# An antibody Fv against a bacterial IS110 family transposase

The starting design was an antibody Fv modelled against a bacterial IS110 family transposase, of which the target sequence may represent one domain. All structures and binding effects described here were predicted by computation, and none was measured in a laboratory.

Target sequence: MKFYIKQHKYYCSIDLHTRSMYVCILDSKSQVKFHKNIKTSPDALMKAIKPYLDDLVVAHVLPALGSRFL

Starting design: VH: EVKLEESGGGLVQPGGSMKLSCATSGFTSTYYSVDWVRQSPEKGLEWVAEIMVFLGLSATYYAESVKGRFTISRDDSKRRVYLQMNTLRAEDTGIYYCTGNQRGGLGFNYWGQGTLVTVSA VL: DVVMTQTPLSLPVSLGNQASISCRSSQSLVDENGNTYLHWYLQKPGQSPKLLIYKVSNRYSGVPDRFSGSGSGTDFTLKISRVEAEDLGVYFCSQQSLNSSTFGSGTKLEIK

Predicted complex (target, then binder):
Amino acid sequence: MKFYIKQHKYYCSIDLHTRSMYVCILDSKSQVKFHKNIKTSPDALMKAIKPYLDDLVVAHVLPALGSRFL
Amino acid sequence: EVKLEESGGGLVQPGGSMKLSCATSGFTSTYYSVDWVRQSPEKGLEWVAEIMVFLGLSATYYAESVKGRFTISRDDSKRRVYLQMNTLRAEDTGIYYCTGNQRGGLGFNYWGQGTLVTVSA
Amino acid sequence: DVVMTQTPLSLPVSLGNQASISCRSSQSLVDENGNTYLHWYLQKPGQSPKLLIYKVSNRYSGVPDRFSGSGSGTDFTLKISRVEAEDLGVYFCSQQSLNSSTFGSGTKLEIK
Repeated sequence: MKFYIKQHKYYCSIDLHTRSMYVCILDSKSQVKFHKNIKTSPDALMKAIKPYLDDLVVAHVLPALGSRFL
Repeated sequence: EVKLEESGGGLVQPGGSMKLSCATSGFTSTYYSVDWVRQSPEKGLEWVAEIMVFLGLSATYYAESVKGRFTISRDDSKRRVYLQMNTLRAEDTGIYYCTGNQRGGLGFNYWGQGTLVTVSA
Repeated sequence: DVVMTQTPLSLPVSLGNQASISCRSSQSLVDENGNTYLHWYLQKPGQSPKLLIYKVSNRYSGVPDRFSGSGSGTDFTLKISRVEAEDLGVYFCSQQSLNSSTFGSGTKLEIK
């Protein structure tokens, strides 16, 4: 049986390090909407993602550092 | 379905403290927010505080009128959001709603029934 | 601080007629990304507020199409094309910024 995969408006990928994180947000057509290295803090992350929250899914978080936050 | 239910309201003297609780259930997104909004005849609806949650991280925000006196927090194991209110004033009297959102920037689309807080000598 | 001004404060209307409610903000509500977070709520007697319209003109799930929102910048309007008895209550506009929200004073819709 095939899975039906729902497409979302925005896809977020995070490369997380101790003091900074690289956040990339793509739309459903793979166009870059956000692509910056930001401070590793909840406030910085919330500010970065807020414009895209109407249909945002997390595609990838680097496991080595990201799992400590998650 | 998202469900929100407030508790902890009552009568308190000026200068006193009170802790409100919001039981939460049904959030399924990697993002959600819970806000406290209060209502009084004098001021109508007034936003008080917000906790935004994404990937287990949280950020908090406060109205200027309550900064330094109120603290919003969460306890994931109990599925509750709290509003600790200190140094209460008569102006803090009102019905306190917890309200929530799973899609940011799309308004407050889940509301509890409200809990009454009365600050009176 | 963003101030939201609603007019009228009380709006008597006959059933089946159109109602129109104005909301004006003290500053532009367009953010740096081009979004306008202006929302409308209805509070029926004895109930919590409920979301009607988000981001100026988008009807929330289950809201009848007789409700419509419009406007830009600082001036916004909610219209009800054919008022029904279930539409009675107090209507609030609100703005939502990154880290705060502000509500209008409300418009009470009453049947004549």

Residues are numbered sequentially along each chain. In heavy-chain CDR-H2, Phe54 lay against target Leu45, Met46, Ile49, Leu56 and Val58, with its neighbours Met52, Leu55 and Leu57 making further nonpolar contacts. Heavy-chain Tyr31 met target Leu53, and heavy-chain Arg103 reached target Asp54. The light-chain loops rested on target Lys47, Lys50 and Pro51.

## CDR-L3 and CDR-H2

The first variant carried light-chain L98M, at a leucine that lay against target Lys47 and Lys50. This binder was predicted to be a hit comparable to the starting design, which remained the current lead. Methionine kept both contacts and added a backbone hydrogen bond to Lys50, apparently of little net value.

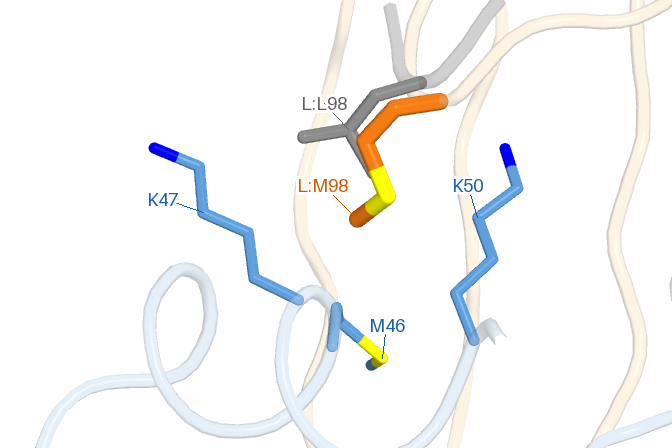
Light-chain L98M beside target Met46, Lys47 and Lys50, with the old side chain gray, the new one orange and target residues blue. These views use one predicted model apiece and draw its polar contacts as dashes; the discussion ignores those that don't recur across predictions.

Light-chain S97G replaced a serine whose backbone formed a hydrogen bond to target Lys50. Recognition of the target was predicted to continue essentially unaltered, and serine was retained. Glycine made the same bond, which suggested that the side chain mattered little.

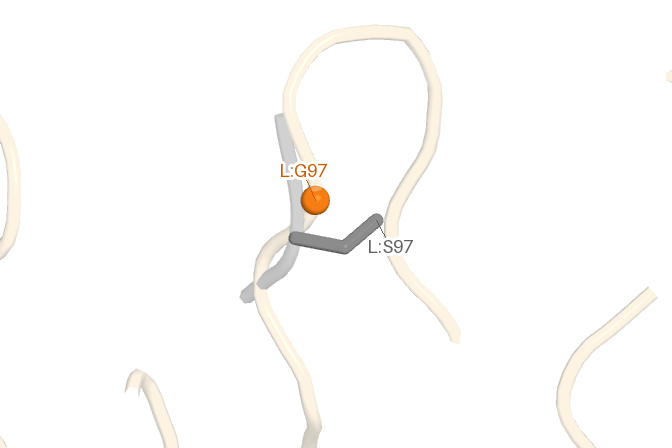
Light-chain S97G, with no target residue close enough to be drawn.

Heavy-chain L57W changed a leucine in contact with target Phe69. In this binder, the substitution boosted predicted binding, and the variant became the current lead. Tryptophan spread across target Leu16, Met21, Thr40, Ser41, Pro42 and Leu45, while light-chain Lys55 gained a salt bridge to target Asp54. The broad indole ring probably buried surface that leucine had left exposed in this setting.

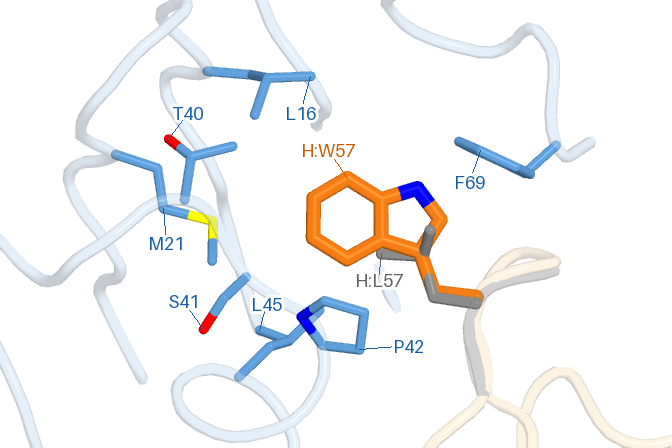
Heavy-chain L57W among target Leu16, Met21, Thr40, Ser41, Pro42, Leu45 and Phe69.

## CDR-H3 and the adjoining light-chain loops

Heavy-chain N101S + N109V altered two asparagines that had no persistent contact with the target. The modelled hold of the binder loosened, and the pair was dropped. Neither new residue engaged the target, but heavy-chain Arg103 lost its packing against target Asp54, as did light-chain Asn33 against target Pro51. One or both of the replaced asparagines may have supported the shape of CDR-H3.

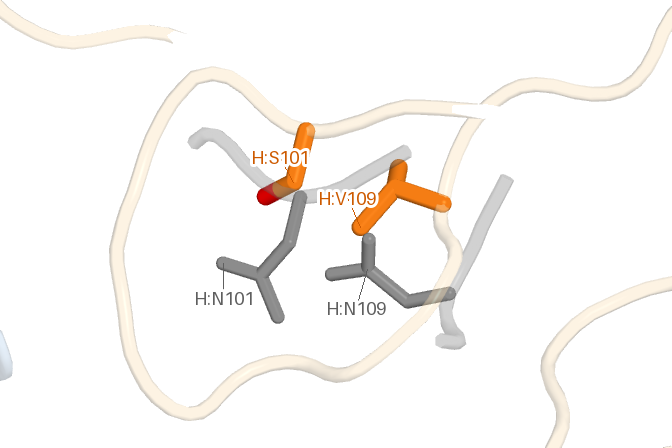
Heavy-chain N101S + N109V, with no target residue near enough to appear.

Light-chain L98M was then tried alongside heavy-chain Trp57, with the leucine still touching target Lys47 and Lys50. The variant's computed binding paralleled that of the current lead, so leucine stayed. Methionine also reached target Met46, but the two nonpolar side chains seemed interchangeable here.

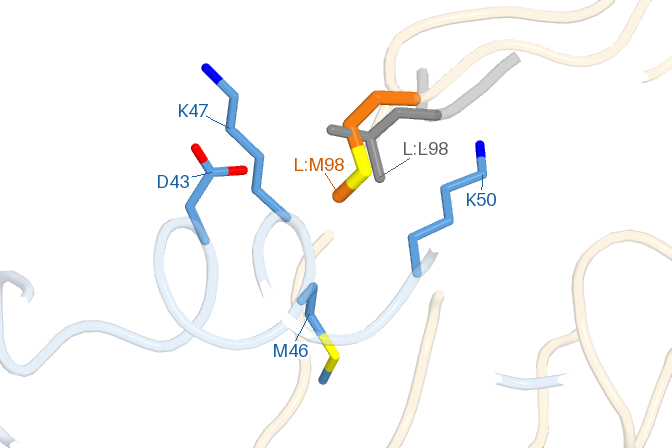
Light-chain L98M near target Asp43, Met46, Lys47 and Lys50.

Heavy-chain G104M + light-chain N35S replaced a glycine that grazed target Leu53 and Asp54 and an asparagine that grazed target Pro51. The result was a weaker predicted hit than the current lead and was set aside. Met104 packed and formed a backbone hydrogen bond with Leu53, Ser35 brushed Asp54, and light-chain Asn33 traded packing on Pro51 for a hydrogen bond. Losing the heavy-chain Arg103 packing and the light-chain Ser97 bond to target Lys50 may have outweighed these gains.

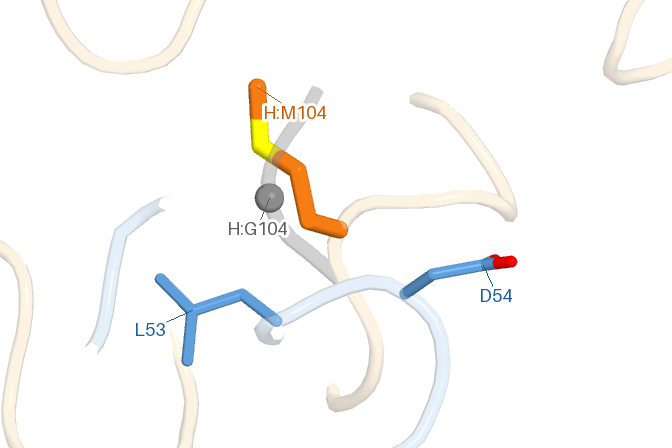
Heavy-chain G104M beside target Leu53 and Asp54.

Heavy-chain R103Q removed an arginine that lay against target Asp54 and hydrogen-bonded to its backbone. Recognition was expected to remain much the same, and the current lead stood. Glutamine only skimmed target Leu53 and Asp54, so the arginine's contacts appeared dispensable in this background.

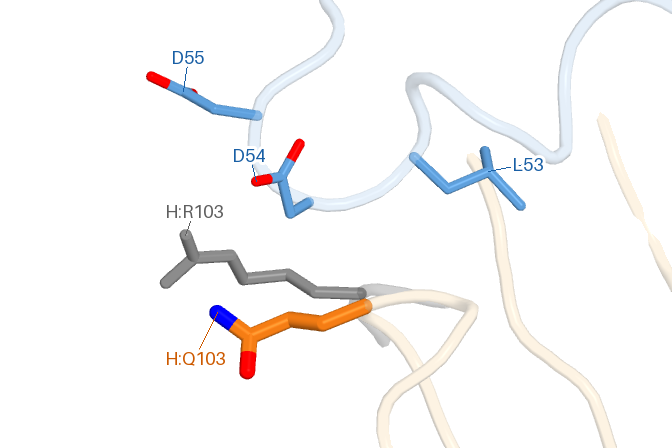
Heavy-chain R103Q near target Leu53, Asp54 and Asp55.

## The target's hydrophobic patch and Asp54 loop

Heavy-chain Y31F + L55Y changed the tyrosine on target Leu53 and a leucine on target Val58 and Phe69. Together they sharply reduced predicted binding and were rejected. The complex could not be modelled reliably, leaving no new contacts to interpret. The missing hydroxyl at position 31, the bulkier ring at 55, or both could have been responsible.

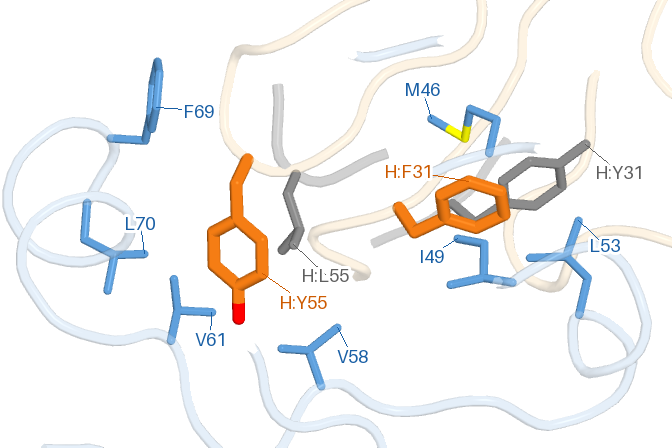
Heavy-chain Y31F + L55Y with target residues including Leu53, Val58 and Phe69.

Heavy-chain L106R + light-chain N33L replaced a leucine in marginal contact with target Asp54 and an asparagine resting on target Pro51. The predicted hold on the target tightened, and both substitutions entered the current lead. Arg106 formed a salt bridge with Asp54, against which heavy-chain Arg103 no longer packed, and Leu33 covered target Pro51 and Tyr52. Charge pairing and added nonpolar contact were both plausible causes, and this variant did not separate them.

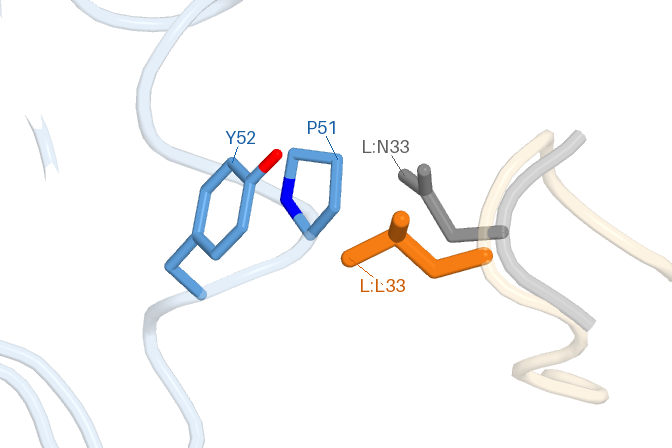
Light-chain N33L beside target Pro51 and Tyr52.

Heavy-chain Y31I + F54L exchanged two aromatic residues, the tyrosine on target Leu53 and the phenylalanine spanning target Leu45, Met46, Ile49, Leu56 and Val58. In predicted binding, the variant underperformed the current lead by a wide margin and was discarded. Ile31 touched Leu53 and Leu56, but Leu54 retained only Leu45 and Met46. Poorer filling of the hydrophobic patch was a likely cause, although Y31I may have contributed.

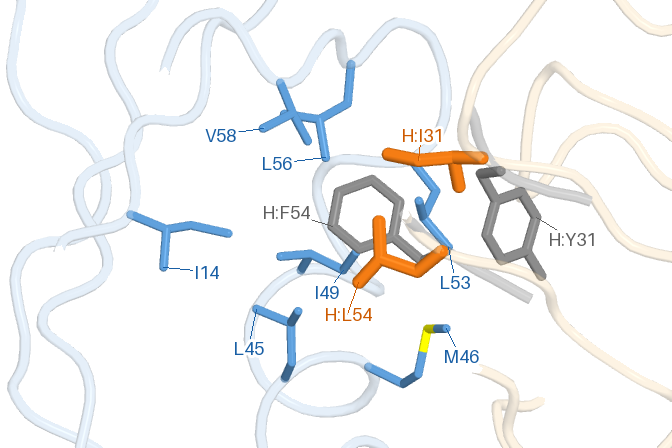
Heavy-chain Y31I + F54L with target Ile14, Leu45, Met46, Ile49, Leu53, Leu56 and Val58.

Heavy-chain W57L + light-chain Y37N removed the tryptophan covering the surface around target Pro42 and a tyrosine lying against target Lys50. This binder was computed to be a hit comparable to the current lead and was not adopted. Leu57 touched target Pro42, Phe69 and Leu70, whereas Asn37 made no lasting contact. Among several shifts elsewhere, heavy-chain Glu50 gained a salt bridge to target Lys50, which may have compensated for the lost rings.

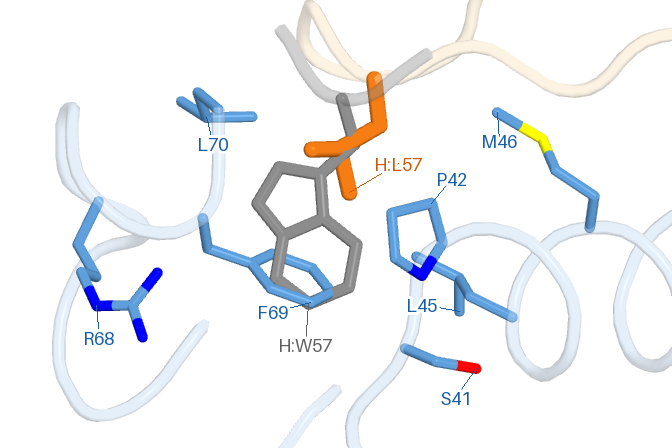
Heavy-chain W57L with target residues including Pro42, Phe69 and Leu70.

Heavy-chain F54L + light-chain K55N altered the phenylalanine on the hydrophobic patch and the lysine paired with target Asp54. Recognition was predicted to deteriorate severely, and neither substitution was kept. No dependable binding geometry emerged, perhaps because a nonpolar anchor and a salt bridge were disturbed at once.

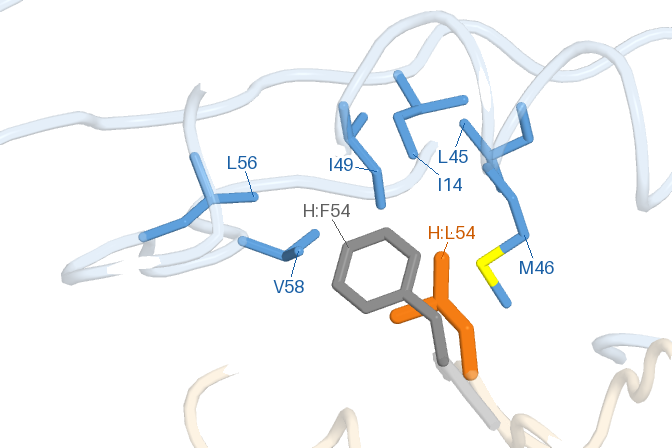
Heavy-chain F54L facing target Ile14, Leu45, Met46, Ile49, Leu56 and Val58.

In heavy-chain R103K + G104D, the original arginine bonded to the backbone of target Asp54 while sitting near the like charge of target Lys6, and the glycine skirted target Leu53 and Asp54. The pair reduced modelled binding and was dropped. Asp104 gained a salt bridge to target Lys50 and packed against Leu53, but Lys103 scarcely reached the target. The new bridge possibly failed to repay the loss of arginine's hydrogen bond or glycine's backbone freedom.

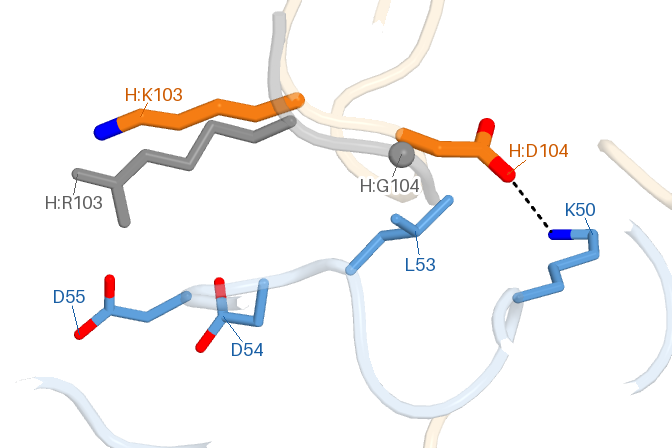
Heavy-chain R103K + G104D near target Lys50, Leu53, Asp54 and Asp55.

Heavy-chain F54L + W57N replaced the two CDR-H2 rings that covered the hydrophobic patch and the surface around target Pro42. The computed hold loosened greatly, leaving the current lead in place. The binder could not be positioned with confidence, and the smaller side chains, one of them polar, presumably buried too little nonpolar surface.

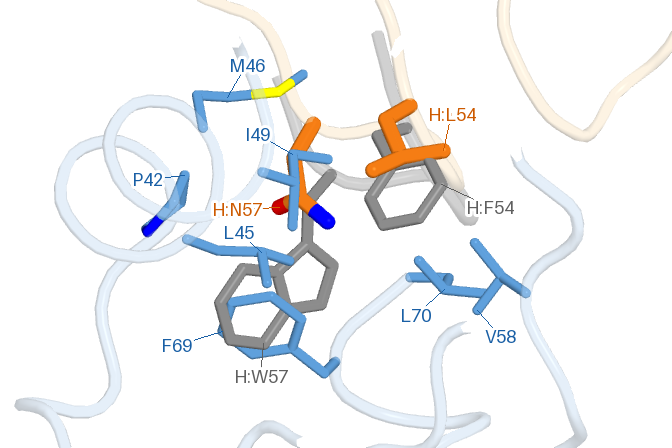
Heavy-chain F54L + W57N with target Pro42, Leu45, Met46, Ile49, Val58, Phe69 and Leu70.

## Contacts surrounding the hydrophobic patch

Heavy-chain M52A + light-chain L33N shortened a methionine on target Met46 and restored asparagine where leucine had covered target Pro51 and Tyr52. The variant outperformed the current lead in predicted binding and replaced it. Ala52 still touched Met46. Asn33 packed against Tyr52 and hydrogen-bonded to target Tyr10, Lys33 and the Pro51 backbone, while light-chain Asp31 gained contact with Pro51. Because the same asparagine had lacked these bonds in the starting design, the surrounding substitutions may have let its loop settle differently.

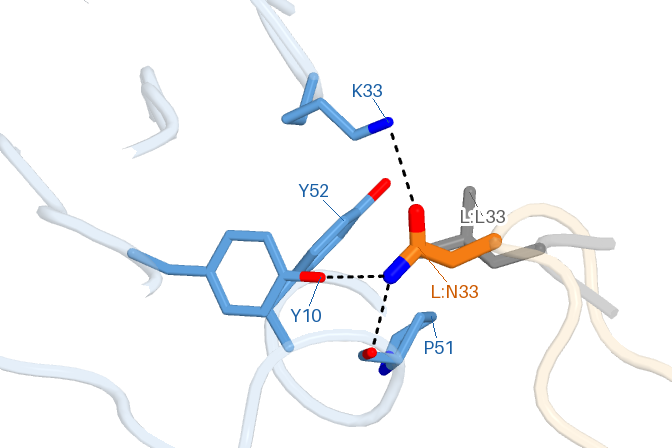
Light-chain L33N among target Tyr10, Lys33, Pro51 and Tyr52.

Heavy-chain T30V changed a threonine with no stable target contact. The binder was a weaker predicted hit than the current lead, so threonine stayed. Valine made only glancing contact with target Leu56 and Val58, which did not explain the decline.

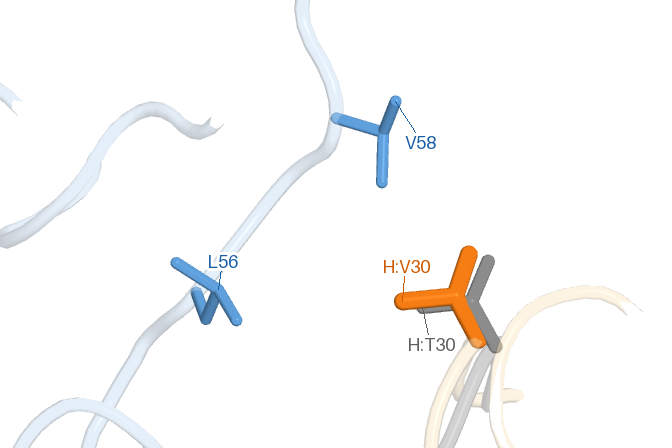
Heavy-chain T30V near target Leu56 and Val58.

Heavy-chain A59L + light-chain L98E replaced an alanine on target Pro42 and a leucine on target Met46, Lys47 and Lys50. Recognition was expected to deteriorate markedly, and the variant was rejected. Leu59 reached target Pro42, Asp43 and Met46, but Glu98 hardly touched the lysines despite its opposite charge. Although some contacts formed elsewhere, the losses included those of heavy-chain Tyr61 with target Asp43 and heavy-chain Trp57 with target Leu16. Crowding at position 59 or lost nonpolar packing at 98 could have accounted for the result.

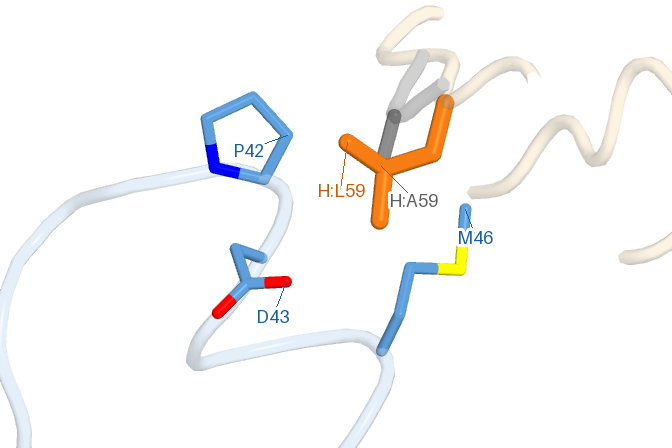
Heavy-chain A59L beside target Pro42, Asp43 and Met46.

Heavy-chain R103Q was tried again, with the arginine still bonded to the backbone of target Asp54. In this binder it reduced predicted binding, and arginine was retained. Glutamine once more only brushed target Leu53 and Asp54. Since the same substitution had earlier been neutral, the value of the arginine apparently depended on the rest of the interface.

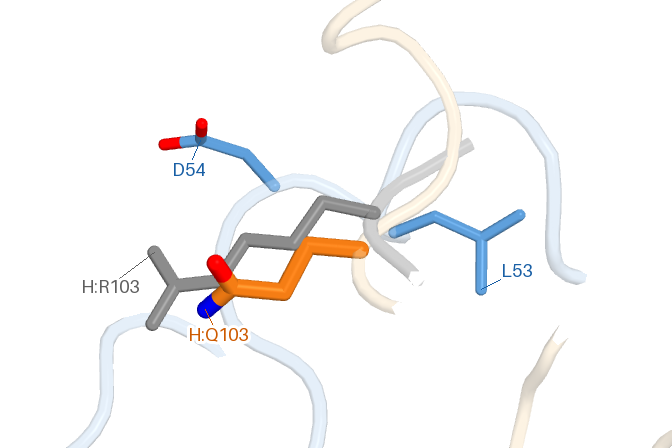
Heavy-chain R103Q beside target Leu53 and Asp54.

## The interface as a whole

The best design carried heavy-chain M52A + L57W + L106R, with the light-chain sequence back as it began. It was predicted to bind far better than the starting design, although confidence in its modelled interface was moderate.

Final design: VH: EVKLEESGGGLVQPGGSMKLSCATSGFTSTYYSVDWVRQSPEKGLEWVAEIAVFLGWSATYYAESVKGRFTISRDDSKRRVYLQMNTLRAEDTGIYYCTGNQRGGRGFNYWGQGTLVTVSA VL: DVVMTQTPLSLPVSLGNQASISCRSSQSLVDENGNTYLHWYLQKPGQSPKLLIYKVSNRYSGVPDRFSGSGSGTDFTLKISRVEAEDLGVYFCSQQSLNSSTFGSGTKLEIK

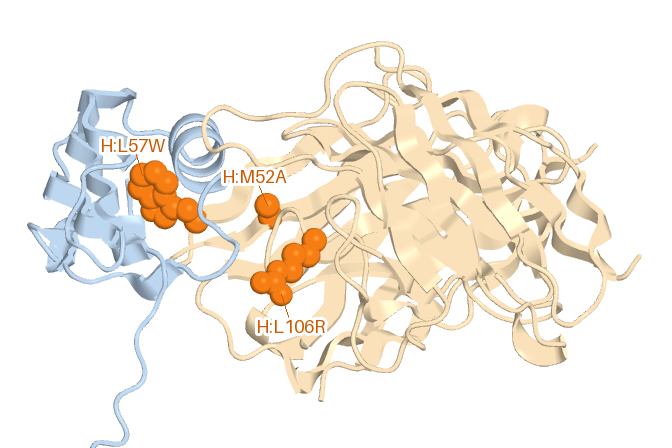
The whole final complex, with the target pale blue, the binder pale orange and side chains that differ from the start shown as orange spheres.

The predictions favored large nonpolar side chains at the centre of CDR-H2. Heavy-chain Phe54 covered the target's hydrophobic patch, and every variant with leucine there fared far worse, though each carried a second substitution. Heavy-chain Trp57 was the only improvement traced to a single substitution, yet leucine was tolerated there alongside light-chain Y37N. Around these rings, the favored arrangement had heavy-chain Tyr31 and Leu55, with small residues at heavy-chain positions 52 and 59.

On the polar side, the predictions favored positive residues around target Asp54, with heavy-chain Arg106 and light-chain Lys55 pairing with its charge and heavy-chain Arg103 bonding to its backbone. Light-chain Asn33 and Asn35 supplied hydrogen bonds around target Pro51. Beside target Lys47 and Lys50, leucine or methionine suited light-chain position 98, while position 97 appeared to need only its backbone.

The predictions argued against valine at heavy-chain position 30 and, on the evidence of paired substitutions, against shrinking heavy-chain Phe54, enlarging heavy-chain Leu55, Ala59 or Gly104, placing an acid at light-chain position 98, or replacing the CDR-H3 asparagines, even though these made no steady contact with the target.